# Shaping a minibinder against an antitoxin domain

The starting design is a helical minibinder of 94 residues. It rests its second and third helices, with a little of its fourth, against an antitoxin Xre/MbcA/ParS-like toxin-binding domain-containing protein from Burkholderiaceae. All structures and binding effects described here are computed, not measured in a lab.

Target sequence: MEDFPKGWEEVVKFMRTKWIDNDITRELSRRVSDPEIAVVIWGCMEDDSLPWLDYKMPAAGRKKPIDLLKSEKGRAEIRWILISNPWWPALGKRSEPN

Starting binder: SKEEKYRAKIEEKMAELEAIVAKGKYSQKDRRDFKLLALAFLYYATEFAKTQKSKKRAKYLLKLVDQSFKASKKAKSLEEVLEILQNLQKELFA

This is the structural model for those sequences.
Amino acid sequence: MEDFPKGWEEVVKFMRTKWIDNDITRELSRRVSDPEIAVVIWGCMEDDSLPWLDYKMPAAGRKKPIDLLKSEKGRAEIRWILISNPWWPALGKRSEPN
Amino acid sequence: SKEEKYRAKIEEKMAELEAIVAKGKYSQKDRRDFKLLALAFLYYATEFAKTQKSKKRAKYLLKLVDQSFKASKKAKSLEEVLEILQNLQKELFA
């Protein structure tokens, strides 16, 4: 697995157009040191961004995003999770399998 | 021109999106590629909207791009996302 998904740069470029300054994005920037990952989390999840950091993800062996973000290997895994599927992982709600 | 460049990028991404949906059955790779292409399409749509001479039209198109992005996040299938983006493209190039 590559550290960066093919097309990650374009995803970041788009998600930057959605970045705004509010209480959630300020806290997200504080908790998520990788600014590109923070931008993509906000673009995908908006109000669900902060709760998602503590969500035990089935797709990652029930690991929490905030714990994965502590290492480069975990950040690579987060990048792949954010772009793989579903369109957005909502808390407590998984999209149907496709 | 910047407008022509972004129009071409939008058309390129649409063709790639349509090619994936045409398969009718989607691997995990197809779904990942589709999402990446859809987000690239939306980026180029945003940049295209910024090139419009009319500030009112640019503002309108940027609003439509945002609405299409939000609708895509709620969509239940690749076909639904494709339809959303096709409708957006029609408005962009109107």
């Amino acid at each position: 697995m590559e550290d960066f998904p093919k097309g990650w740069e374009e995803v970041v470029k788009f998600m930057r157009t959605k970045w705004i300054d509010n209480d959630i994005t300020r806290e997200l920037s504080r908790r998520v040191s990788d600014p590109e990952i923070a931008v993509v989390i906000w673009g995908c999840m908006e109000d669900d961004s902060l709760p998602w950091l503590d969500y035990k993800m089935p797709a990652a062996g029930r690991k929490k995003p905030i714990d994965l973000l502590k290492s480069e290997k975990g950040r690579a895994e987060i990048r792949w999770i954010l772009i793989s599927n579903p369109w957005w992982p909502a808390l407590g709600k998984r999209s149907e399998p496709n | 021109s910047k407008e022509e460049k972004y129009r071409a990028k939008i058309e390129e991404k649409m063709a790639e999106l349509e090619a994936i949906v045409a398969k009718g059955k989607y691997s995990q790779k197809d779904r990942r590629d589709f999402k990446l292409l859809a987000l690239a399409f939306l980026y180029y749509a945003t940049e295209f909207a910024k090139t419009q001479k009319s500030k009112k039209r640019a503002k309108y198109l940027l609003k439509l791009v945002d609405q299409s992005f939000k609708a895509s996040k709620k969509a239940k299938s690749l076909e639904e996302v494709l339809e959303i983006l096709q409708n957006l493209q029609k408005e962009l190039f109107a």

On binder helix 2, Leu39, Leu42 and Tyr43 gather around the target's Phe14, while Lys35 hydrogen-bonds to the backbone of target Leu82. On helix 3, Phe69 also meets Phe14, and Asp66 and Lys73 form salt bridges with the target's Lys18 and Glu46, respectively. From helix 4, Val81 reaches Trp87 in a target loop.

## The target helix around Glu10 and Phe14

Round 1 makes the substitution Ala40Met on binder helix 2, where the alanine touches the target's Glu10. The prediction is that Ala40Met leaves affinity higher, and the variant becomes the current lead.

Methionine keeps Glu10 and extends to target Gly7, so its longer, flexible chain probably covers surface that alanine cannot reach. Elsewhere, binder Tyr43 picks up target Glu10, and binder Ser72 picks up target Trp87.

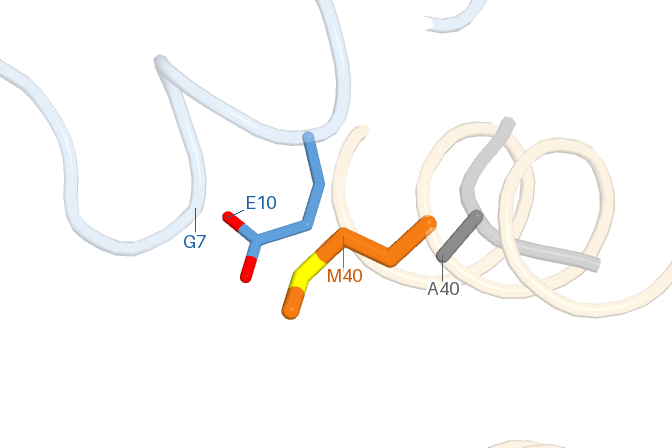
Ala40Met beside Gly7 and Glu10, with the old side chain in gray, the new one in orange and the target's residues in blue. These views use one predicted model apiece and draw its polar contacts as dashes; some don't hold up in repeat predictions, and the text doesn't count them.

Round 2 tries Phe69Thr on helix 3, replacing a ring that lies against the target's Phe14, Met15, Lys18 and Trp87. The binder bearing it is predicted to stick far worse than the current lead. No reliable bound arrangement emerges, plausibly because a small, polar threonine cannot fill this largely hydrophobic site.

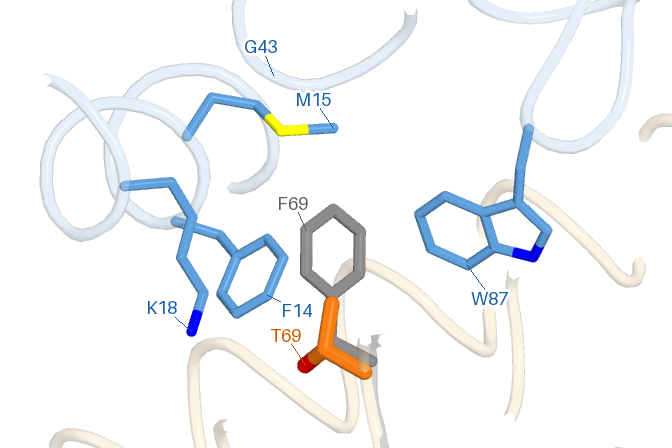
Phe69Thr with the target's Phe14, Met15, Lys18, Gly43 and Trp87.

## The target stretch from Trp80 to Trp88

Round 3 pairs Arg32Asn with Ser77Thr. Arg32, on helix 2, lies along the target's Trp80, Ile83 and Ser84, while Ser77 sits in a binder loop without lasting target contact. This variant is expected to bind about the same, and the lead stays as it is.

Asn32 keeps only Ser84, and binder Lys73 gains target Cys44. The arginine's wider reach appears dispensable.

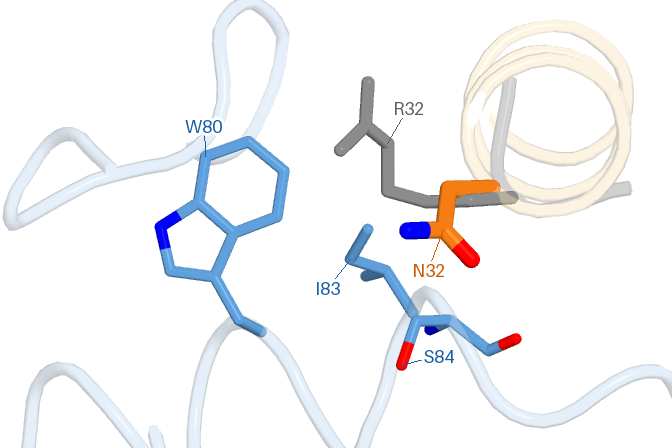
Arg32Asn with the target's Trp80, Ile83 and Ser84.

Round 4 combines Gln28Leu on helix 2 with Ser72Val on helix 3. Gln28 has no regular partner on the target, and Ser72 touches target Trp87. The computed verdict is a binder likely tighter than the current lead, so both substitutions carry forward.

Val72 nestles against the target's Trp87 and Trp88, and its backbone hydrogen-bonds to Trp88. Binder Phe34 and Val81 also gain contact with Trp88. A nonpolar valine suits these aromatic rings and is the likelier contributor, since Leu28 remains unengaged, but neither change is tested alone.

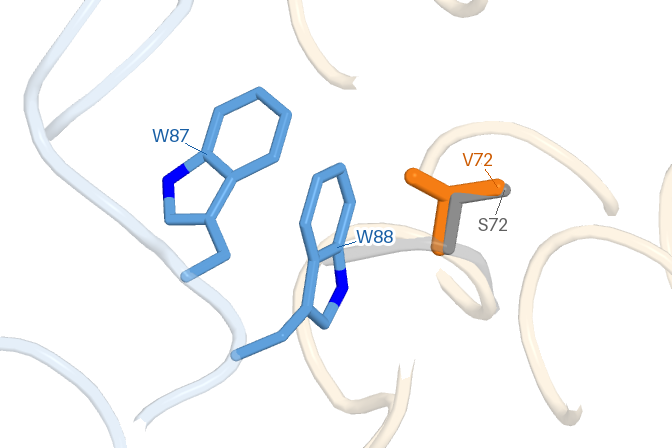
Ser72Val with the target's Trp87 and Trp88.

Round 5 brings Arg32Ala and Ala75Met. Arg32 still meets the target's Trp80, Ile83 and Ser84, and Ala75, in a binder loop, grazes target Trp87 and Trp88. The variant is predicted to bind less avidly than the current lead.

Ala32 retains only Ser84, and Met75 finds no lasting partner. Asparagine at 32 gave up the same contacts without evident cost, so the trouble may be Met75, or something that alanine lacks and asparagine supplies.

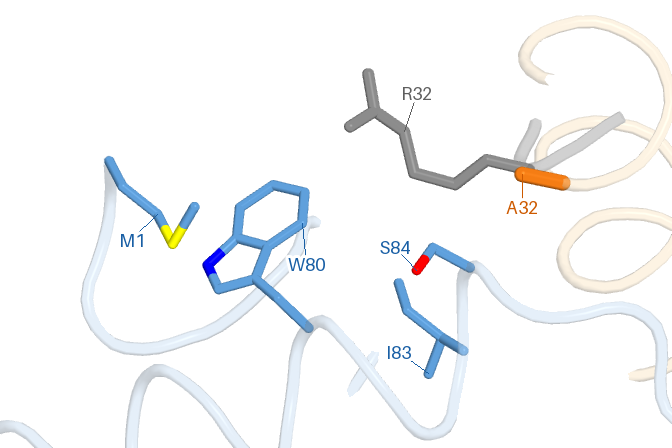
Arg32Ala with the target's Met1, Trp80, Ile83 and Ser84.

## The binder's side chains around target Phe14

Round 6 tests Val65Tyr on helix 3, where valine only brushes the target's Phe14. Compared with the current lead, it produces far looser predicted binding, with no dependable placement on the target. A light contact need not mean spare room, and the ring may simply be too bulky.

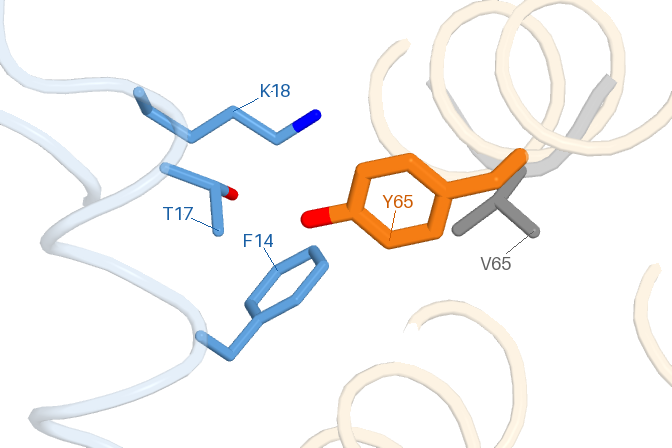
Val65Tyr laid onto the earlier design's pose, with the target's Phe14, Thr17 and Lys18.

Round 7 makes Val65Ile and Phe69Tyr. The valine skims target Phe14, and the phenylalanine contacts target Phe14, Met15, Lys18 and Trp87. It would seem from the modelling that the pair leaves affinity higher, and both join the lead.

Ile65 still only skims Phe14. Tyr69 keeps Phe14, Met15 and Lys18, gives up Trp87 and hydrogen-bonds to the backbone of target Gly43. Adding a polar anchor while keeping the ring is an appealing explanation, though isoleucine may contribute too. The surroundings also adjust: binder Leu36 gains target Lys6 and binder Ala38 gains Trp87, while the binder's Phe34 and Lys35 lose Trp88 and its Tyr43 loses Phe14.

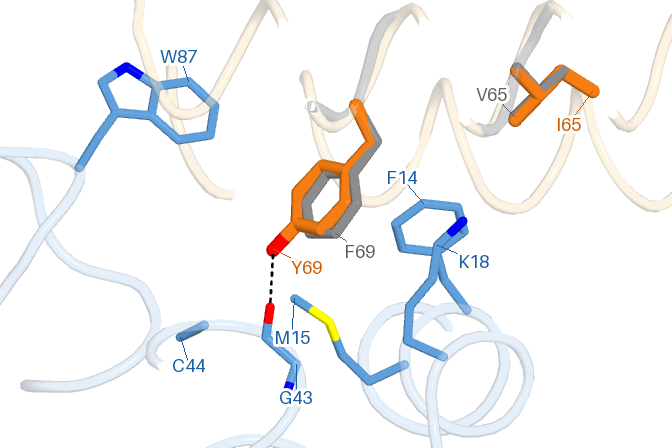
Phe69Tyr and Val65Ile with the target's Phe14, Met15, Lys18, Gly43, Cys44 and Trp87.

Round 8 combines Leu42Met with Tyr69Ala. Both original side chains touch target Phe14, and the tyrosine also engages target Met15, Lys18 and Gly43. The binder bearing them is expected to stick far worse than the current lead, and no convincing complex forms. Losing the ring at 69 is the likely cause, echoing round 2, although Met42 could add to the damage.

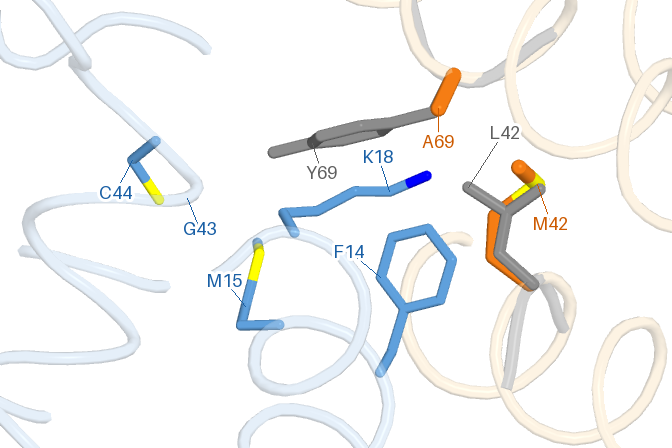
Tyr69Ala and Leu42Met laid onto the earlier design's pose, with the target's Phe14, Met15, Lys18, Gly43 and Cys44.

Round 9 tries Ala38Phe and Ile65Trp. Ala38, on helix 2, sits against target Trp87, and Ile65 lightly touches target Phe14. Here the prediction is much worse binding, without a trustworthy bound structure. Either large ring could crowd the interface, and tryptophan at 65 recalls the tyrosine of round 6.

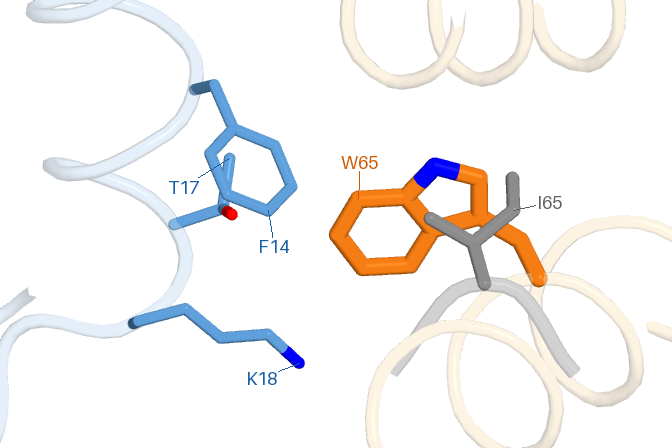
Ile65Trp with the target's Phe14, Thr17 and Lys18.

## The Trp87 loop and the Lys18 salt bridge

Round 10 places Lys35Tyr and Leu39Phe on helix 2. Lys35 bonds to the backbone of target Leu82 and leans on Ile83 and Trp87, while Leu39 spans the target's Val11, Phe14, Met15 and Trp87. The modelled binder comes out far looser than the current lead.

Tyr35 touches target Ser84, Pro86 and Trp87 but lacks the backbone bond. Phe39 keeps Val11 and Met15 and trades Phe14 and Trp87 for Pro86, and binder Ala38 loses Trp87 too. The rings seem to find new neighbors at the expense of better ones.

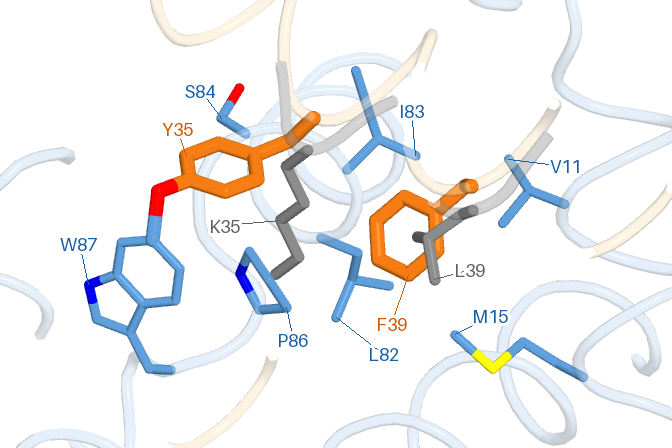
Lys35Tyr and Leu39Phe with the target's Val11, Met15, Leu82, Ile83, Ser84, Pro86 and Trp87.

Round 11 tests Asp66Ser on helix 3, at the salt bridge to target Lys18. The variant is predicted to bind less avidly than the current lead. Serine still hydrogen-bonds to the lysine, which suggests that the negative charge supplies an attraction a neutral hydroxyl cannot replace.

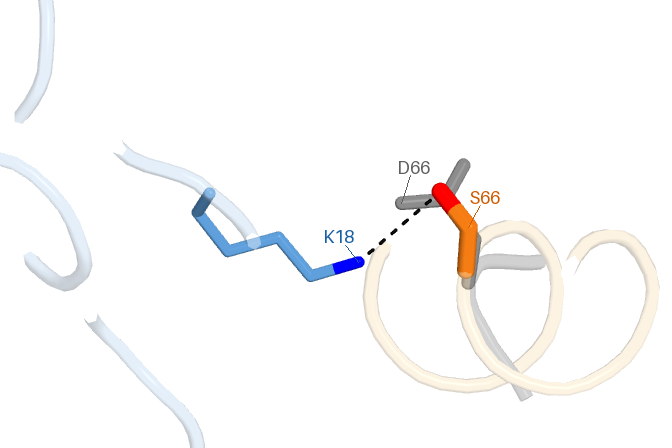
Asp66Ser with the target's Lys18.

Round 12 pairs Leu42Tyr on helix 2 with Val81Leu on helix 4. The leucine contacts target Phe14, and the valine target Trp87. Against the current lead, the pair produces looser computed binding.

Tyr42 stays on Phe14, while Leu81 leaves Trp87 for the target's Trp88, Ala90 and Leu91. Binder Ala38 also loses Trp87. A poorer grip on that tryptophan may be responsible, as may the extra bulk at 42.

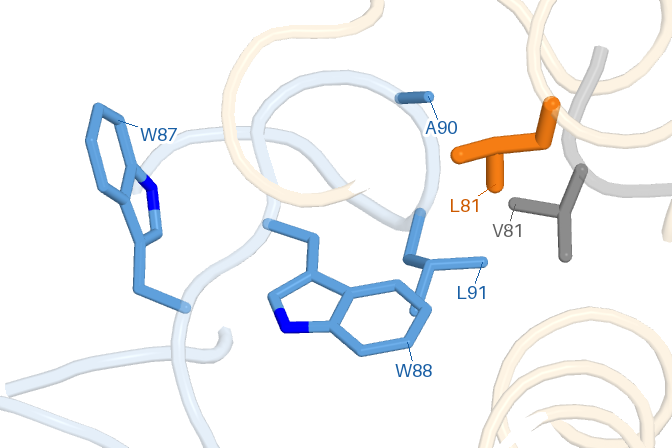
Val81Leu with the target's Trp87, Trp88, Ala90 and Leu91.

Round 13 makes Lys35Arg, changing the residue that bonds to target Leu82 and rests against Ile83 and Trp87. This substitution appears to leave predicted affinity lower.

Arginine hydrogen-bonds to the target backbone at Ile83, Ser84 and Asn85 and lies along the stretch from Ile83 to Trp87. However, the Leu82 bond disappears, binder Leu36 loses target Lys6, and binder Ala38 loses Trp87. The charge is unchanged, so the larger head group may be buying local contacts at a cost to the overall fit.

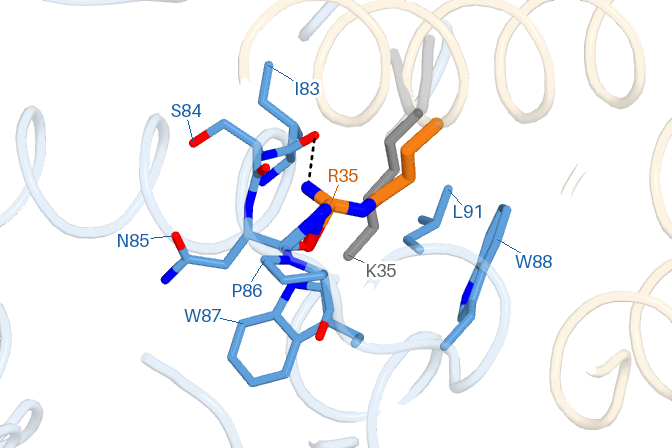
Lys35Arg with the target's Ile83 through Trp88 and Leu91.

## The Glu10 edge and its neighbors

Round 14 combines Lys35Arg with Met40Phe. The lysine engages target Leu82, Ile83 and Trp87, and the methionine covers target Gly7 and Glu10. The binder bearing both is predicted to stick far worse than the current lead, and its placement is uncertain. Arginine alone costs less, so a rigid ring at 40 probably adds a problem, at least in this combination.

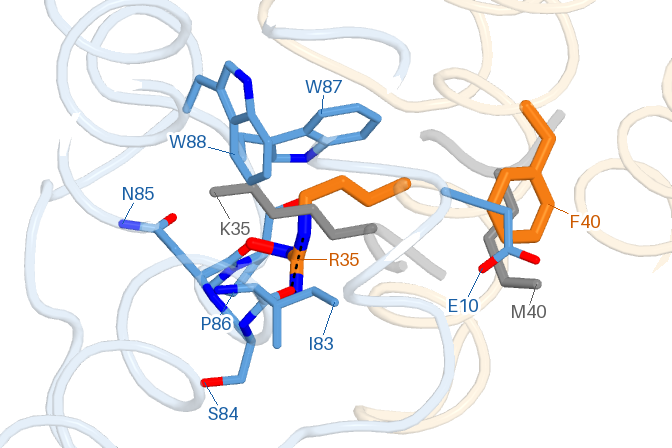
Lys35Arg and Met40Phe with the target's Glu10 and Ile83 through Trp88.

Round 15 tries Tyr44Gln and Lys74Tyr. Tyr44, on helix 2, both lies against and hydrogen-bonds to target Glu10, while Lys74, on helix 3, grazes target Trp88. The upshot is that this variant is expected to bind worse.

Gln44 preserves the hydrogen bond but not the packing. Tyr74 touches and hydrogen-bonds to target Arg94, and binder Tyr43 regains target Phe14. These gains may not repay the loss of the ring at 44, though the two effects cannot be separated.

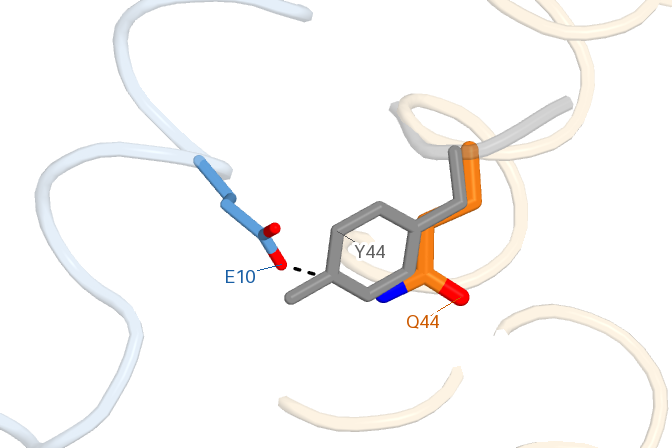
Tyr44Gln with the target's Glu10.

Round 16 brings Met40Ala and Ser68Ala. Met40 contacts the target's Gly7 and Glu10, and Ser68, on helix 3, has no persistent target contact. The prediction is a binder far looser than the current lead.

Ala40 reaches only Glu10, and Ala68 stays unengaged. Binder Leu36 swaps target Lys6 and Gly7 for Ile83, binder Tyr43 swaps Glu10 for Phe14, and binder Leu78 gains target Trp88. Together with round 1, this suggests that methionine helps secure this edge, although Ser68 could have a structural role.

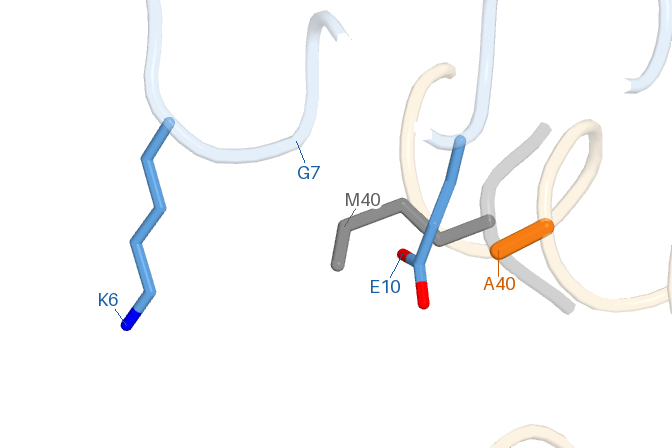
Met40Ala with the target's Lys6, Gly7 and Glu10.

Round 17 makes Met40Glu and Asp66Ile, changing the side chain over target Gly7 and Glu10 and the partner of target Lys18. The variant is predicted to bind far less avidly than the current lead, with no credible docked arrangement. Glu40 would put a negative charge beside Glu10, and Ile66 cannot form a salt bridge, so both plausibly hurt.

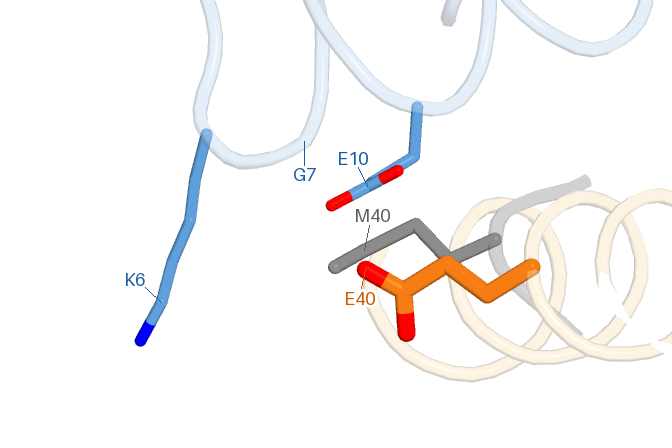
Met40Glu with the target's Lys6, Gly7 and Glu10.

Round 18 tests Leu39Met, where leucine touches the target's Val11, Phe14, Met15 and Trp87. Compared with the current lead, it produces far looser modelled binding.

The binder shifts on the target, and Met39 keeps only Val11. The binder's Lys35, Leu36 and Ala38 lose target Ile83, Lys6 and Trp87, respectively. Methionine is hydrophobic and similar in size, so leucine's branched shape is probably what seats this position.

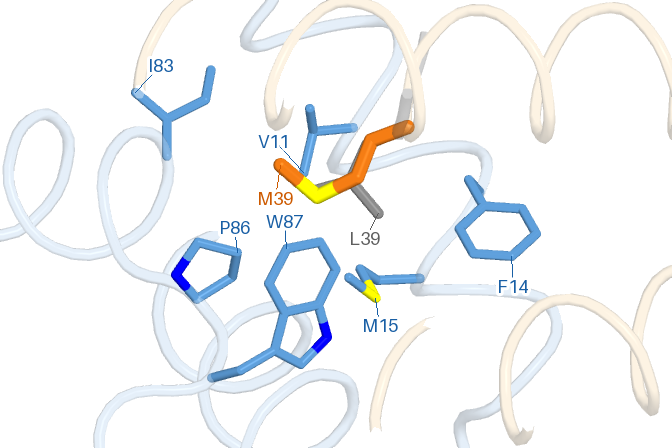
Leu39Met with the target's Val11, Phe14, Met15, Ile83, Pro86 and Trp87.

Round 19 pairs Tyr44Arg with Ile65Trp. The tyrosine rests on and hydrogen-bonds to target Glu10, and the isoleucine brushes target Phe14. The pair would seem to leave predicted affinity far lower, and no reliable complex emerges. Arginine could in principle pair with Glu10, so suspicion falls on another large ring at 65, though losing Tyr44 may also matter.

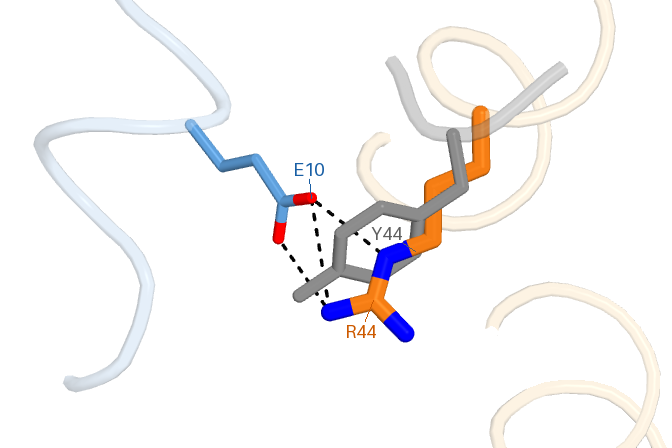
Tyr44Arg with the target's Glu10.

## The whole interface

The best design is the lead from round 7, carrying Gln28Leu, Ala40Met, Val65Ile, Phe69Tyr and Ser72Val. It is predicted to bind far better than the starting design, and its interface is modelled with confidence.

Final binder: SKEEKYRAKIEEKMAELEAIVAKGKYSLKDRRDFKLLALMFLYYATEFAKTQKSKKRAKYLLKLIDQSYKAVKKAKSLEEVLEILQNLQKELFA

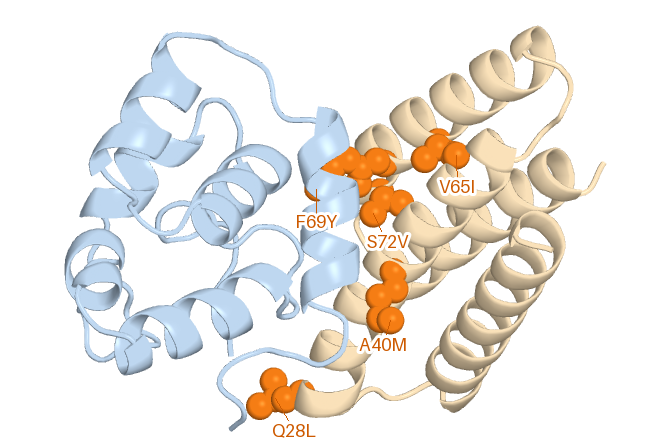
The final complex, with the target in pale blue, the binder in pale orange and the side chains that differ from the start as orange spheres.

The predictions favor a closely fitted hydrophobic center over the target's Phe14, Met15 and Trp87. On the binder, that means leucine at 39 and an aromatic ring at 69, where tyrosine can also bond to the backbone of target Gly43. Binder Leu42 adds to the Phe14 contact, while the compact Ala38, Val72 and Val81 join Phe34 around Trp87, although evidence for the substitutions at 38, 42, 72 and 81 comes only from pairs.

Around that center, the favored binder has methionine at 40 to cover target Gly7 and Glu10, lysine at 35 for the backbone of target Leu82, and a negative charge at 66 facing target Lys18. It also retains Tyr44 against target Glu10 and Lys73, which is never varied, against target Glu46. Binder position 32 appears more forgiving.

The predictions argue against large rings at binder position 65, small residues at 69 and losing the charge at 66, and more tentatively against an acid or a ring at 40. Even conservative swaps at 35 and 39 lower predicted affinity, and extra contacts are no guarantee of a better fit when they displace existing ones.